Side-chain swaps in a nanobody designed against a peptidylprolyl isomerase

The target was a peptidylprolyl isomerase from Oscillatoriales: MANPFLTVNDEPIILGQALKYLQAAGKLQPMVTDILREYILDRELQSRTDLEIPPASIEQSVVNFRLERNLSDPQAFQQWLESNRMTYEAFHQQIVSGFKREKLKLSIVQPQLEEYFQQRKPALDAVVLSRISLNDYELAETLVSRLKEQESRFEELAREHSITNERSFGGMMGAVGWSTIPDNLKVILQQTPPGQIVGPMEVEGGWCIFRVDEFLEASLDNPQVKQRLQNELFDQWLNQQLQSAKITLNIQE

The starting nanobody, numbered sequentially along its chain, was: QVQLVESGGGLVQPRGSLRLSCAASGFTFSISVMSWYRQAPGKEREMVSTILRDGDTTNYSDSVKGRFTISRDNAKNTVYLHMNSLKPEDTAVYYCNAYSGGFSPWGQGTQVTVSS

A model of the two together, with the target as the first chain:
């Protein structure tokens, strides 16, 4: 008799049956993927002997863990370890493993990160854009003339004349990703210095005047961009490892 | 960890003033576009004010223009909203928002209540 994975009201559920429940719920494949990713990581970590973890980094992580869980009191921490049936050595090894996993990830992704960033940059770049939307071409030309002669402020004309919702915010659309801008307009705006206007341009049966307020270039100096791209590269590496492996799913008993 | 933490909200009399602050961490504040939004009960969230990276280019909604001033201190990673001549219709939860490198994090909000 196999040992039960779960017991519900004294009724045993063995692991094979539990996996069949996950399969019936449509959740088995995501779990199998997670298992395989952990397997790939574990085997790669076992093969690497060059992953050094500074002891001070481990100590700081232990401190942070205890603070986050209100375990700064030594008695509370010891009780937490006992309730989880964990020795301090096992806890410490989990912290070390976490650091080794991160160091492994960085060693894999860092050589490609700059090139990958350049490939992804067009999808991350944006522009702060303002517009005045109009139905009447002659009005649009008049307003362009008034803007170029500095007779009126863009925001004032947007509030007074524009027919789109951002008029109440002086025409400012905010940060707009380049992927949402039609290609013909994108080319013109990318060549337009900040503060300059473009138009009148025909847009969907009407007329628009645009102002480029600021180009927002993505940068790897932004920790969120860096982390996202590192995660994307690491996921790609994991998927490559899985695609090169022969995997057979055996659910029995 | 990216965080935007608003503060400075509260209960205020009509025509009173408040100063909201939003402290930012976990991203490069100096290259971010910062905005304030607000949401009154039963209404959609609306943009209130925006300040560009240079700290000098600002914009305001019609409903607050002339009464509210946005500013930023890149050394302190903080954006401010100085609110003057407050009206009951300014009652809302005020949210800080940033745009940086394809990410647009939000704060949790701070309540501003202007008594009628």
């Amino acid at each position: 008799m196999a040992n039960p994975f779960l017991t519900v009201n004294d009724e045993p559920i063995i692991l094979g049956q539990a996996l069949k429940y996950l399969q019936a719920a449509g959740k088995l494949q995501p779990m199998v993927t997670d298992i395989l990713r952990e397997y790939i990581l574990d085997r790669e970590l076992q093969s690497r002997t060059d992953l050094e973890i500074p002891p001070a980094s481990i100590e700081q992580s232990v401190v942070n863990f205890r603070l986050e869980r209100n375990l700064s009191d030594p008695q509370a921490f010891q009780q937490w370890l006992e309730s989880n049936r964990m020795t301090y050595e096992a806890f410490h090894q989990q912290i070390v493993s976490g650091f080794k996993r991160e160091k492994l990830k960085l060693s894999i992704v860092q050589p490609q990160l700059e090139e990958y960033f350049q490939q992804r940059k067009p999808a991350l770049d944006a522009v702060v854009l303002s517009r005045i939307s109009l139905n009447d071409y002659e009005l649009a030309e008049t307003l362009v003339s008034r803007l170029k002669e500095q007779e009126s402020r863009f925001e004032e004309l947007a509030r007074e004349h524009s027919i789109t919702n951002e008029r109440s915010f002086g025409g400012m659309m905010g940060a707009v990703g380049w992927s949402t801008i039609p290609d013909n307009l994108k080319v013109i705006l990318q060549q337009t210095p900040p503060g300059q206007i473009v138009g009148p341009m025909e847009v969907e049966g009407g007329w628009c005047i645009f102002r480029v307020d600021e180009f927002l270039e993505a940068s790897l100096d932004n920790p969120q961009v860096k982390q996202r791209l590192q995660n994307e590269l690491f996921d790609q590496w994991l998927n490559q490892q899985l695609q090169s492996a022969k995997i057979t799913l055996n659910i029995q008993e | 960890q990216v965080q935007l933490v608003e503060s400075g909200g509260g209960l205020v009399q009509p025509r009173g003033s408040l100063r909201l602050s939003c402290a930012a961490s976990g991203f490069t504040f100096s290259i971010s576009v910062m905005s304030w939004y607000r949401q009154a009960p039963g209404k959609e969230r609306e943009m209130v004010s925006t300040i560009l990276r240079d700290g000098d280019t600002t914009n305001y909604s019609d409903s607050v223009k002339g009464r509210f001033t946005i500013s930023r201190d890149n050394a302190k990673n903080t954006v401010y909203l100085h609110m003057n001549s407050l009206k009951p219709e300014d009652t809302a939860v005020y949210y800080c928002n940033a745009y940086s490198g394809g990410f647009s994090p939000w704060g949790q909000g701070t309540q501003v209540t202007v008594s009628s």

Nothing was assayed; all structures and effects on binding were predicted by a model.

The first trial made F103P in the binder's CDR3, where Phe103 had rested against target Gln224 and Arg228. Predicted affinity stayed about level, and the starting design remained the parent. Proline only grazed Gln224, while the backbone of binder Ser100 gained a hydrogen bond to target Asn222. The aromatic ring seemed dispensable, or the new bond offset its loss.

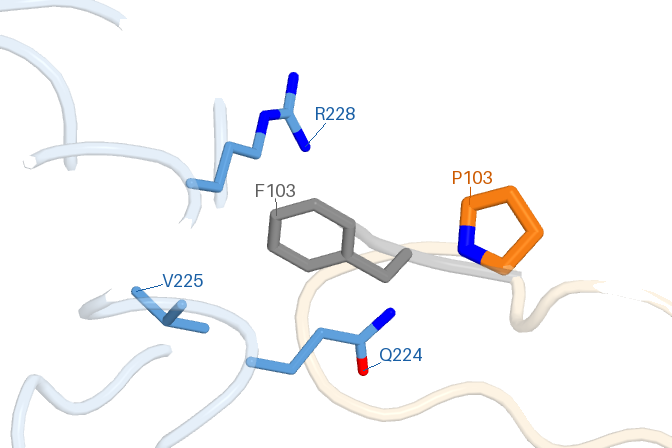
F103P with target Gln224, Val225 and Arg228, showing the old side chain in gray, the new in orange and the target's residues in blue. Each close-up shows one of several predicted models, with close polar atoms joined by dashes; the text follows the consensus of the predictions, so the two can differ.

Trial 2 made S32A in CDR1, at a serine with no lasting target contact. The sequence containing it was predicted to bind more tightly and became the parent. Ala32 made no stable contact either, but binder Gly102 gained a backbone-to-backbone hydrogen bond with target Leu124. The benefit was probably indirect, perhaps through the seating of CDR3.

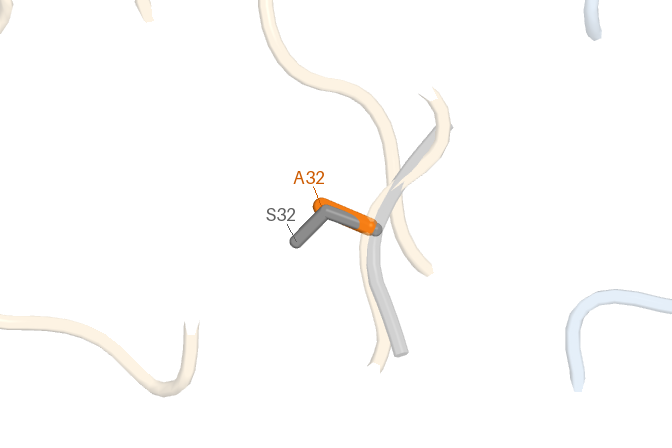
S32A, with no target residue near enough to draw.

Trial 3 combined S100G and G102Y in CDR3. Ser100 had hydrogen-bonded to target Asn222, and the Gly102 backbone to target Leu124 and Arg228. In the model, the pair appeared to compromise binding severely, and it was dropped. The variant could not be placed reliably on the target. A looser loop or crowding by tyrosine could have been responsible.

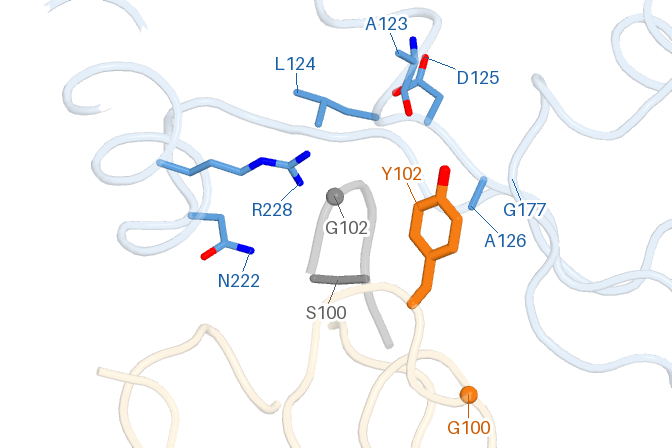
S100G and G102Y laid onto the parent's pose, with target Leu124, Asn222 and Arg228 among the residues drawn.

Trial 4 paired F27Q in CDR1 with G102M. Phe27 had only brushed target Gln224, whereas Gly102 held its backbone bonds to target Leu124 and Arg228. The variant was a far worse predicted binder than the parent and was discarded. No dependable complex emerged. Methionine may have disturbed those bonds, though losing Phe27 could also have unsettled CDR1.

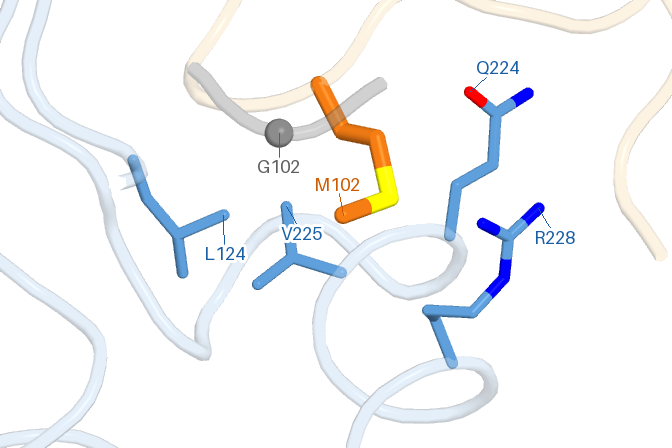
G102M with target Leu124, Gln224, Val225 and Arg228.

Trial 5 joined G102M, at the same hydrogen-bonded glycine, to F103W, whose phenylalanine lay against target Gln224. Under these swaps, the modelled interface became much weaker, and the parent was kept. The binding geometry was uncertain. Added bulk in CDR3 was a plausible cause, but neither swap was isolated.

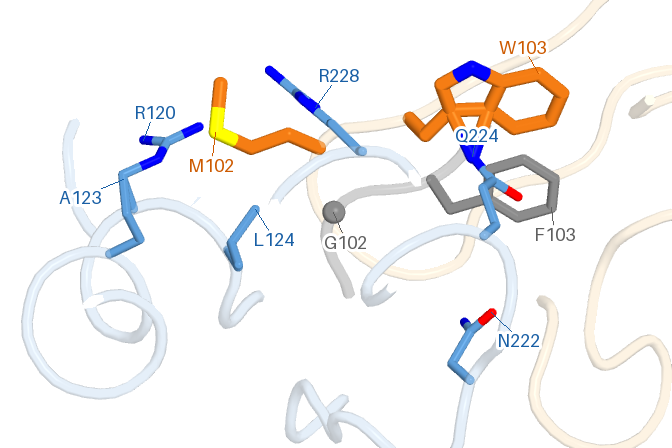
G102M and F103W with target residues including Leu124, Gln224 and Arg228.

Trial 6 made Y99Q in CDR3, where tyrosine had packed against target Ala126, Ala175 and Leu216. With this swap, computed binding came out stronger, and it was carried forward. Gln99 kept only the Ala175 contact. Binder Val33, Leu52 and Ser100 lost interactions with target Leu216, Val128 and Asn222, respectively, and binder Lys65 came near the like-charged target Arg153. These changes did not explain the gain; possibly a slimmer side chain fitted more easily.

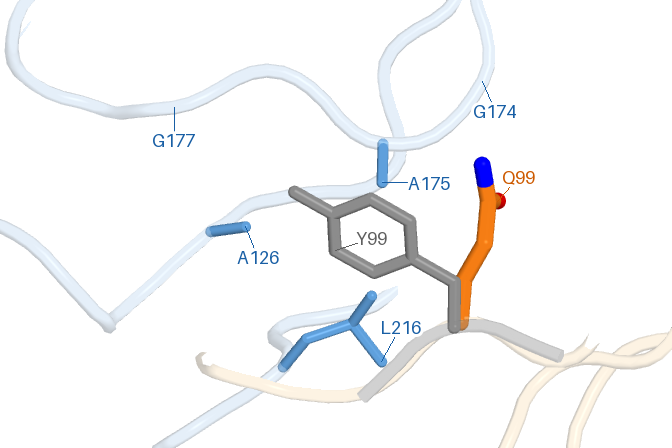
Y99Q with target Ala126, Gly174, Ala175, Gly177 and Leu216.

Trial 7 combined V33A in CDR1 with D56S in CDR2. Val33 had lightly touched target Val128, Glu214 and Leu216, while Asp56 had no persistent partner on the target. Predicted affinity fell sharply, and the parent stood. No trustworthy arrangement of the complex was found, and this trial alone could not assign the loss to either swap.

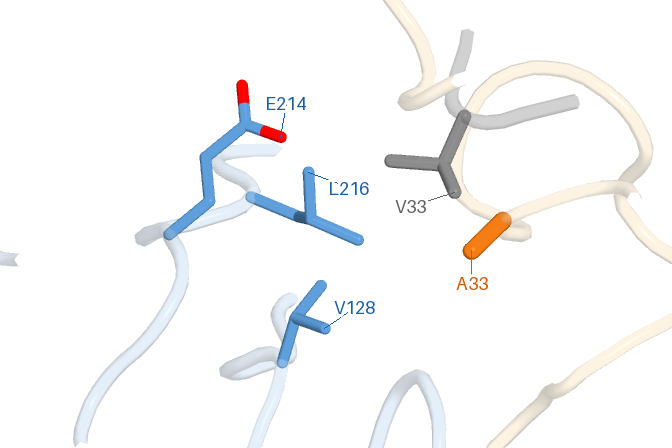
V33A with target Val128, Glu214 and Leu216.

Trial 8 made V33A alone, trimming the same lightly contacting valine. This sequence was predicted to bind far more loosely and was rejected. Its position on the target was again unresolved, and V33A was sufficient to account for the preceding loss. Valine's methyl groups probably filled space beside target Val128 and Leu216 or supported the binder's own loops.

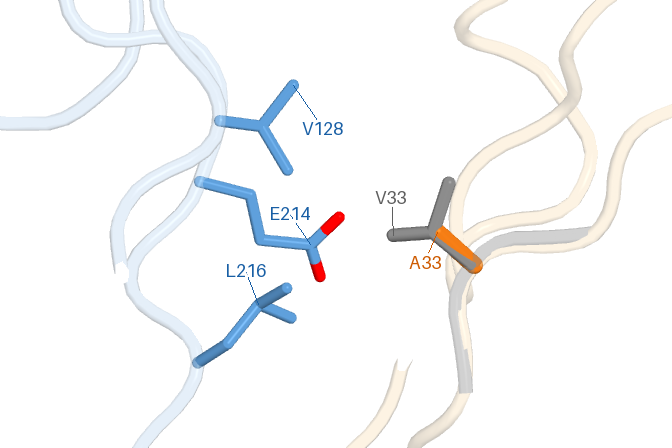
V33A laid onto the parent's pose, with target Val128, Glu214 and Leu216.

Trial 9 made G102T, replacing only the glycine whose backbone bonded to target Leu124 and Arg228. The swap appeared to compromise modelled binding greatly and was not kept. No reliable complex was obtained. Tyrosine, methionine and threonine had now all accompanied large losses here, suggesting that the loop needed glycine's backbone freedom or had no room for a side chain.

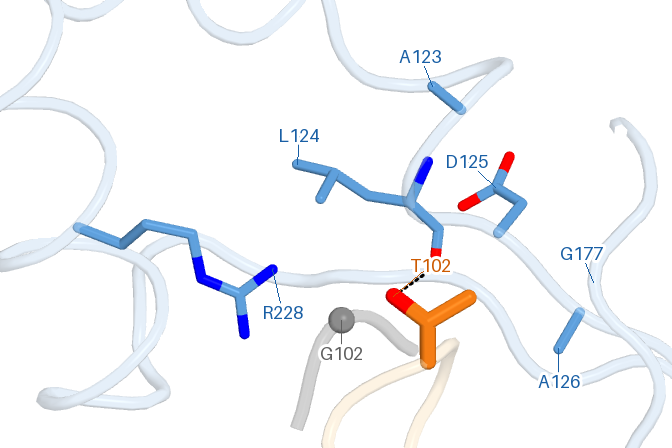
G102T with target residues including Leu124, Asp125 and Arg228.

Trial 10 made D56S alone, at the CDR2 aspartate that lacked a regular target contact. The variant was about as good a predicted binder as the parent, which was retained. Ser56 likewise found no partner, although binder Gln99 gained a hydrogen bond to the backbone of target Ala175. The charge at position 56 seemed to matter little.

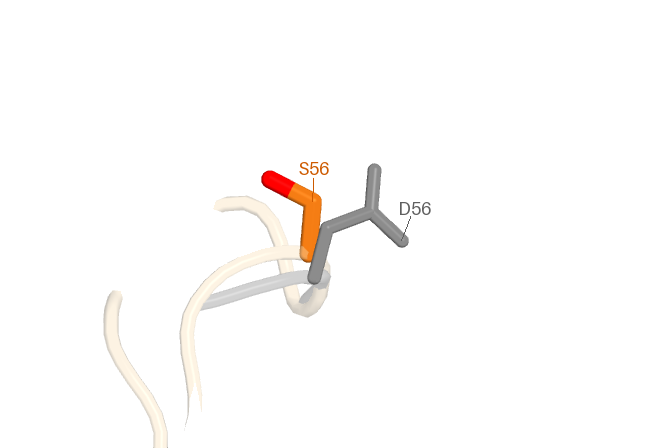
D56S, with no target residue close enough to show.

Trial 11 made L52I in CDR2, where leucine lay against target Asp213 and Glu214. Under this swap, the predicted interface became much weaker, and leucine stayed. Ile52 packed against Glu214 alone. Hydrogen bonds from the binder's Arg53 backbone to Glu214, and from its Asn59 to the backbone of target Phe169, disappeared, as did the closeness of binder Lys65 to target Arg153. Branching nearer the backbone may have displaced CDR2 despite the unchanged side-chain size.

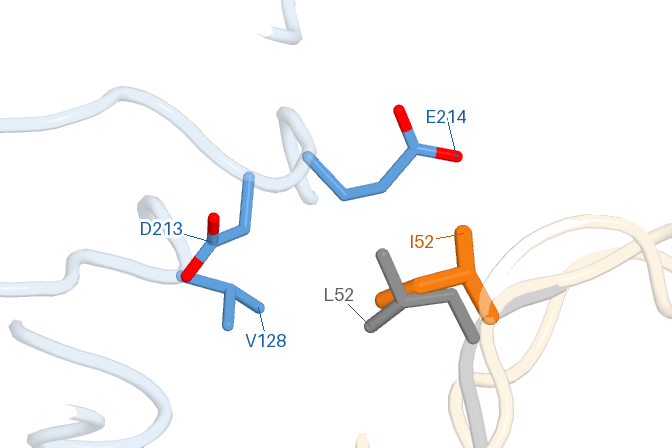
L52I with target Val128, Asp213 and Glu214.

Trial 12 paired G26A in CDR1 with N59D in CDR2. Gly26 had skimmed target Gln224; Asn59 had bonded to the backbone of target Phe169 and packed against target Met172. With both swaps, computed binding came out far weaker, and neither was adopted. The complex was poorly defined. Aspartate lacks asparagine's side-chain hydrogen-bond donor and might have been repelled by target Glu155, but a cost from G26A could not be excluded.

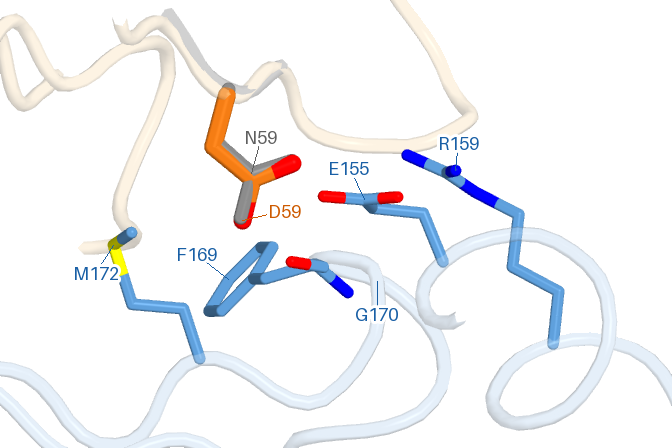
N59D laid onto the parent's pose, with target Glu155, Arg159, Phe169, Gly170 and Met172.

Trial 13 combined T28A, at a CDR1 threonine without sustained target contact, and L52Y, at the leucine beside target Asp213 and Glu214. Predicted affinity diminished steeply, leaving the parent in place. No contacts could be assigned with confidence. Together with L52I, the result suggested a site selective for leucine's shape, although T28A was not tested separately.

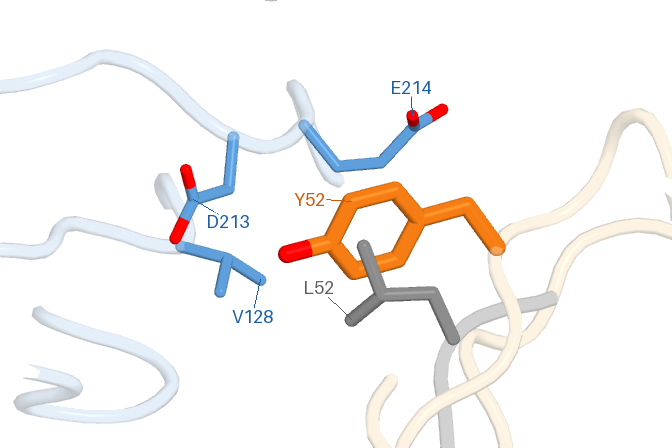
L52Y with target Val128, Asp213 and Glu214.

Trial 14 made G101D in CDR3, where glycine had glancing contacts with target Leu124, Leu216, Glu217, Ala218 and Val225. The resulting sequence was expected to bind much more loosely and was set aside. The model settled on no clear binding mode. A carboxylate was probably ill suited to this close, largely nonpolar space, which already had an acidic neighbor.

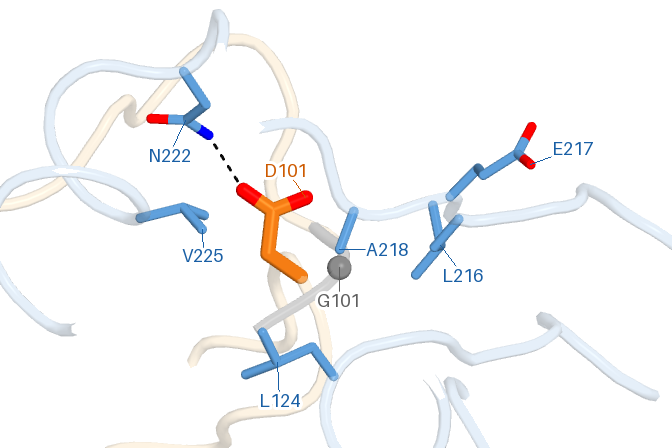
G101D with target Leu124, Leu216, Glu217, Ala218, Asn222 and Val225.

Trial 15 combined N59Y and S100A. Binder Asn59 had engaged the target's Phe169 backbone and Met172, while binder Ser100 by now only grazed target Leu216 and Asn222. The pair appeared to boost predicted binding, and the variant became the parent. Tyr59 packed against Phe169 and Met172 and hydrogen-bonded to target Asp213; Ala100 merely brushed Leu216. Binder Val33, Met47 and Leu52 gained packing with target Leu216, Met172 and Val128, respectively. A ring on the hydrophobic patch with a hydroxyl reaching the acid offered a likely explanation, but the credit could not be divided between the swaps.

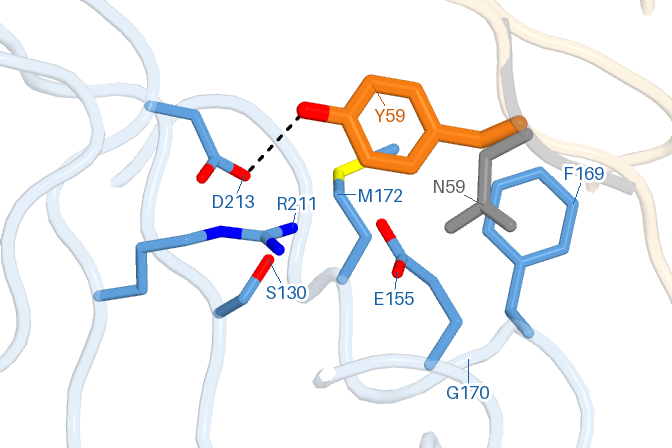
N59Y with target residues including Phe169, Met172 and Asp213.

Trial 16 made I31S in CDR1 and A100V in CDR3, both at residues in faint contact with target Leu216. The variant was predicted to be about as good a binder as the parent and did not replace it. Ser31 still skimmed Leu216, and Val100 lightly met target Asn222 instead. Both side chains seemed peripheral, although opposing effects could have cancelled.

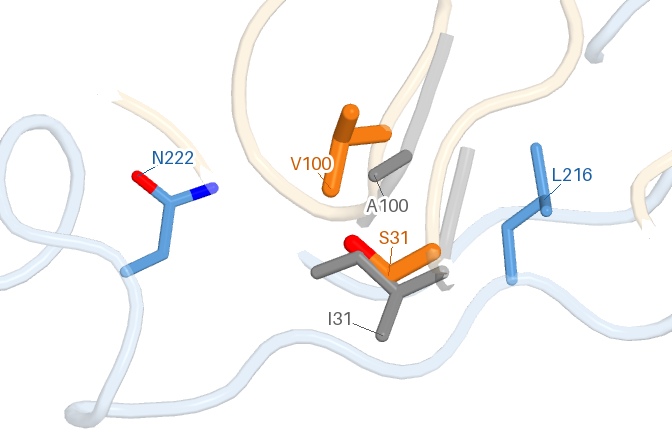
I31S and A100V with target Leu216 and Asn222.

Trial 17 made Q99V, at the CDR3 glutamine resting on target Ala175. Under this swap, the modelled interface became neither appreciably stronger nor weaker, and glutamine was kept. Valine preserved the Ala175 contact. The earlier gain at this position therefore probably owed more to removing tyrosine than to adding an amide.

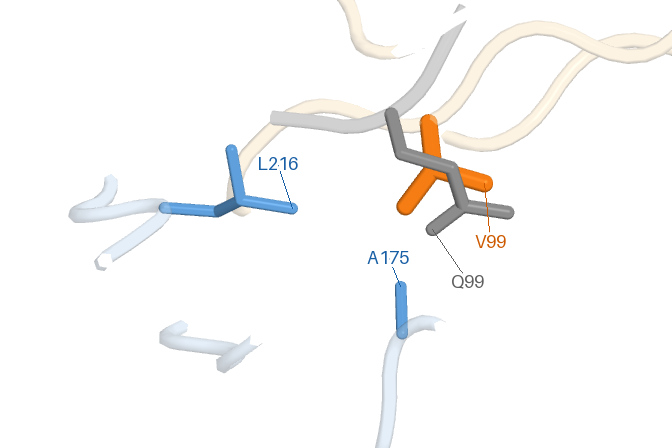
Q99V with target Ala175 and Leu216.

The best design carried S32A, N59Y, Y99Q and S100A. It had a confidently modelled interface and was predicted to bind far better than the starting nanobody. Its sequence was: QVQLVESGGGLVQPRGSLRLSCAASGFTFSIAVMSWYRQAPGKEREMVSTILRDGDTTYYSDSVKGRFTISRDNAKNTVYLHMNSLKPEDTAVYYCNAQAGGFSPWGQGTQVTVSS

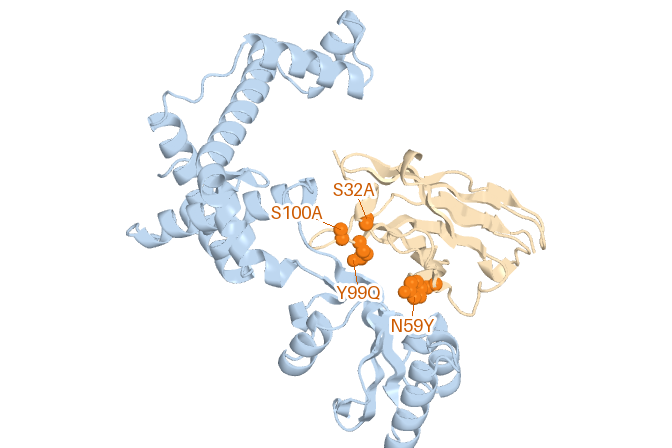
The final complex, with the target in pale blue, the binder in pale orange and the side chains that differ from the start as orange spheres.

Overall, the predictions favored a binder that covered two hydrophobic areas of the target. Binder Met47, Thr50 and Tyr59 covered target Phe169 and Met172, with the tyrosine also bonding to target Asp213. Binder Val33 and Leu52 supplied aliphatic packing against target Leu216 and Val128. Salt bridges from binder Arg53 to target Glu214 and from binder Asp62 to target Arg159 accompanied this packing, although neither was probed by a swap. Elsewhere in the binder, the predictions favored glycine at 101 and 102, the latter bonding backbone to backbone with target Leu124, along with alanine at 32 and a side chain smaller than tyrosine, such as glutamine or valine, at 99.

Binder positions 31, 56, 100 and 103 tolerated at least some change. The predictions argued against shrinking Val33, reshaping Leu52 or adding side chains at 101 and 102 and, less certainly, against an acidic residue at 59.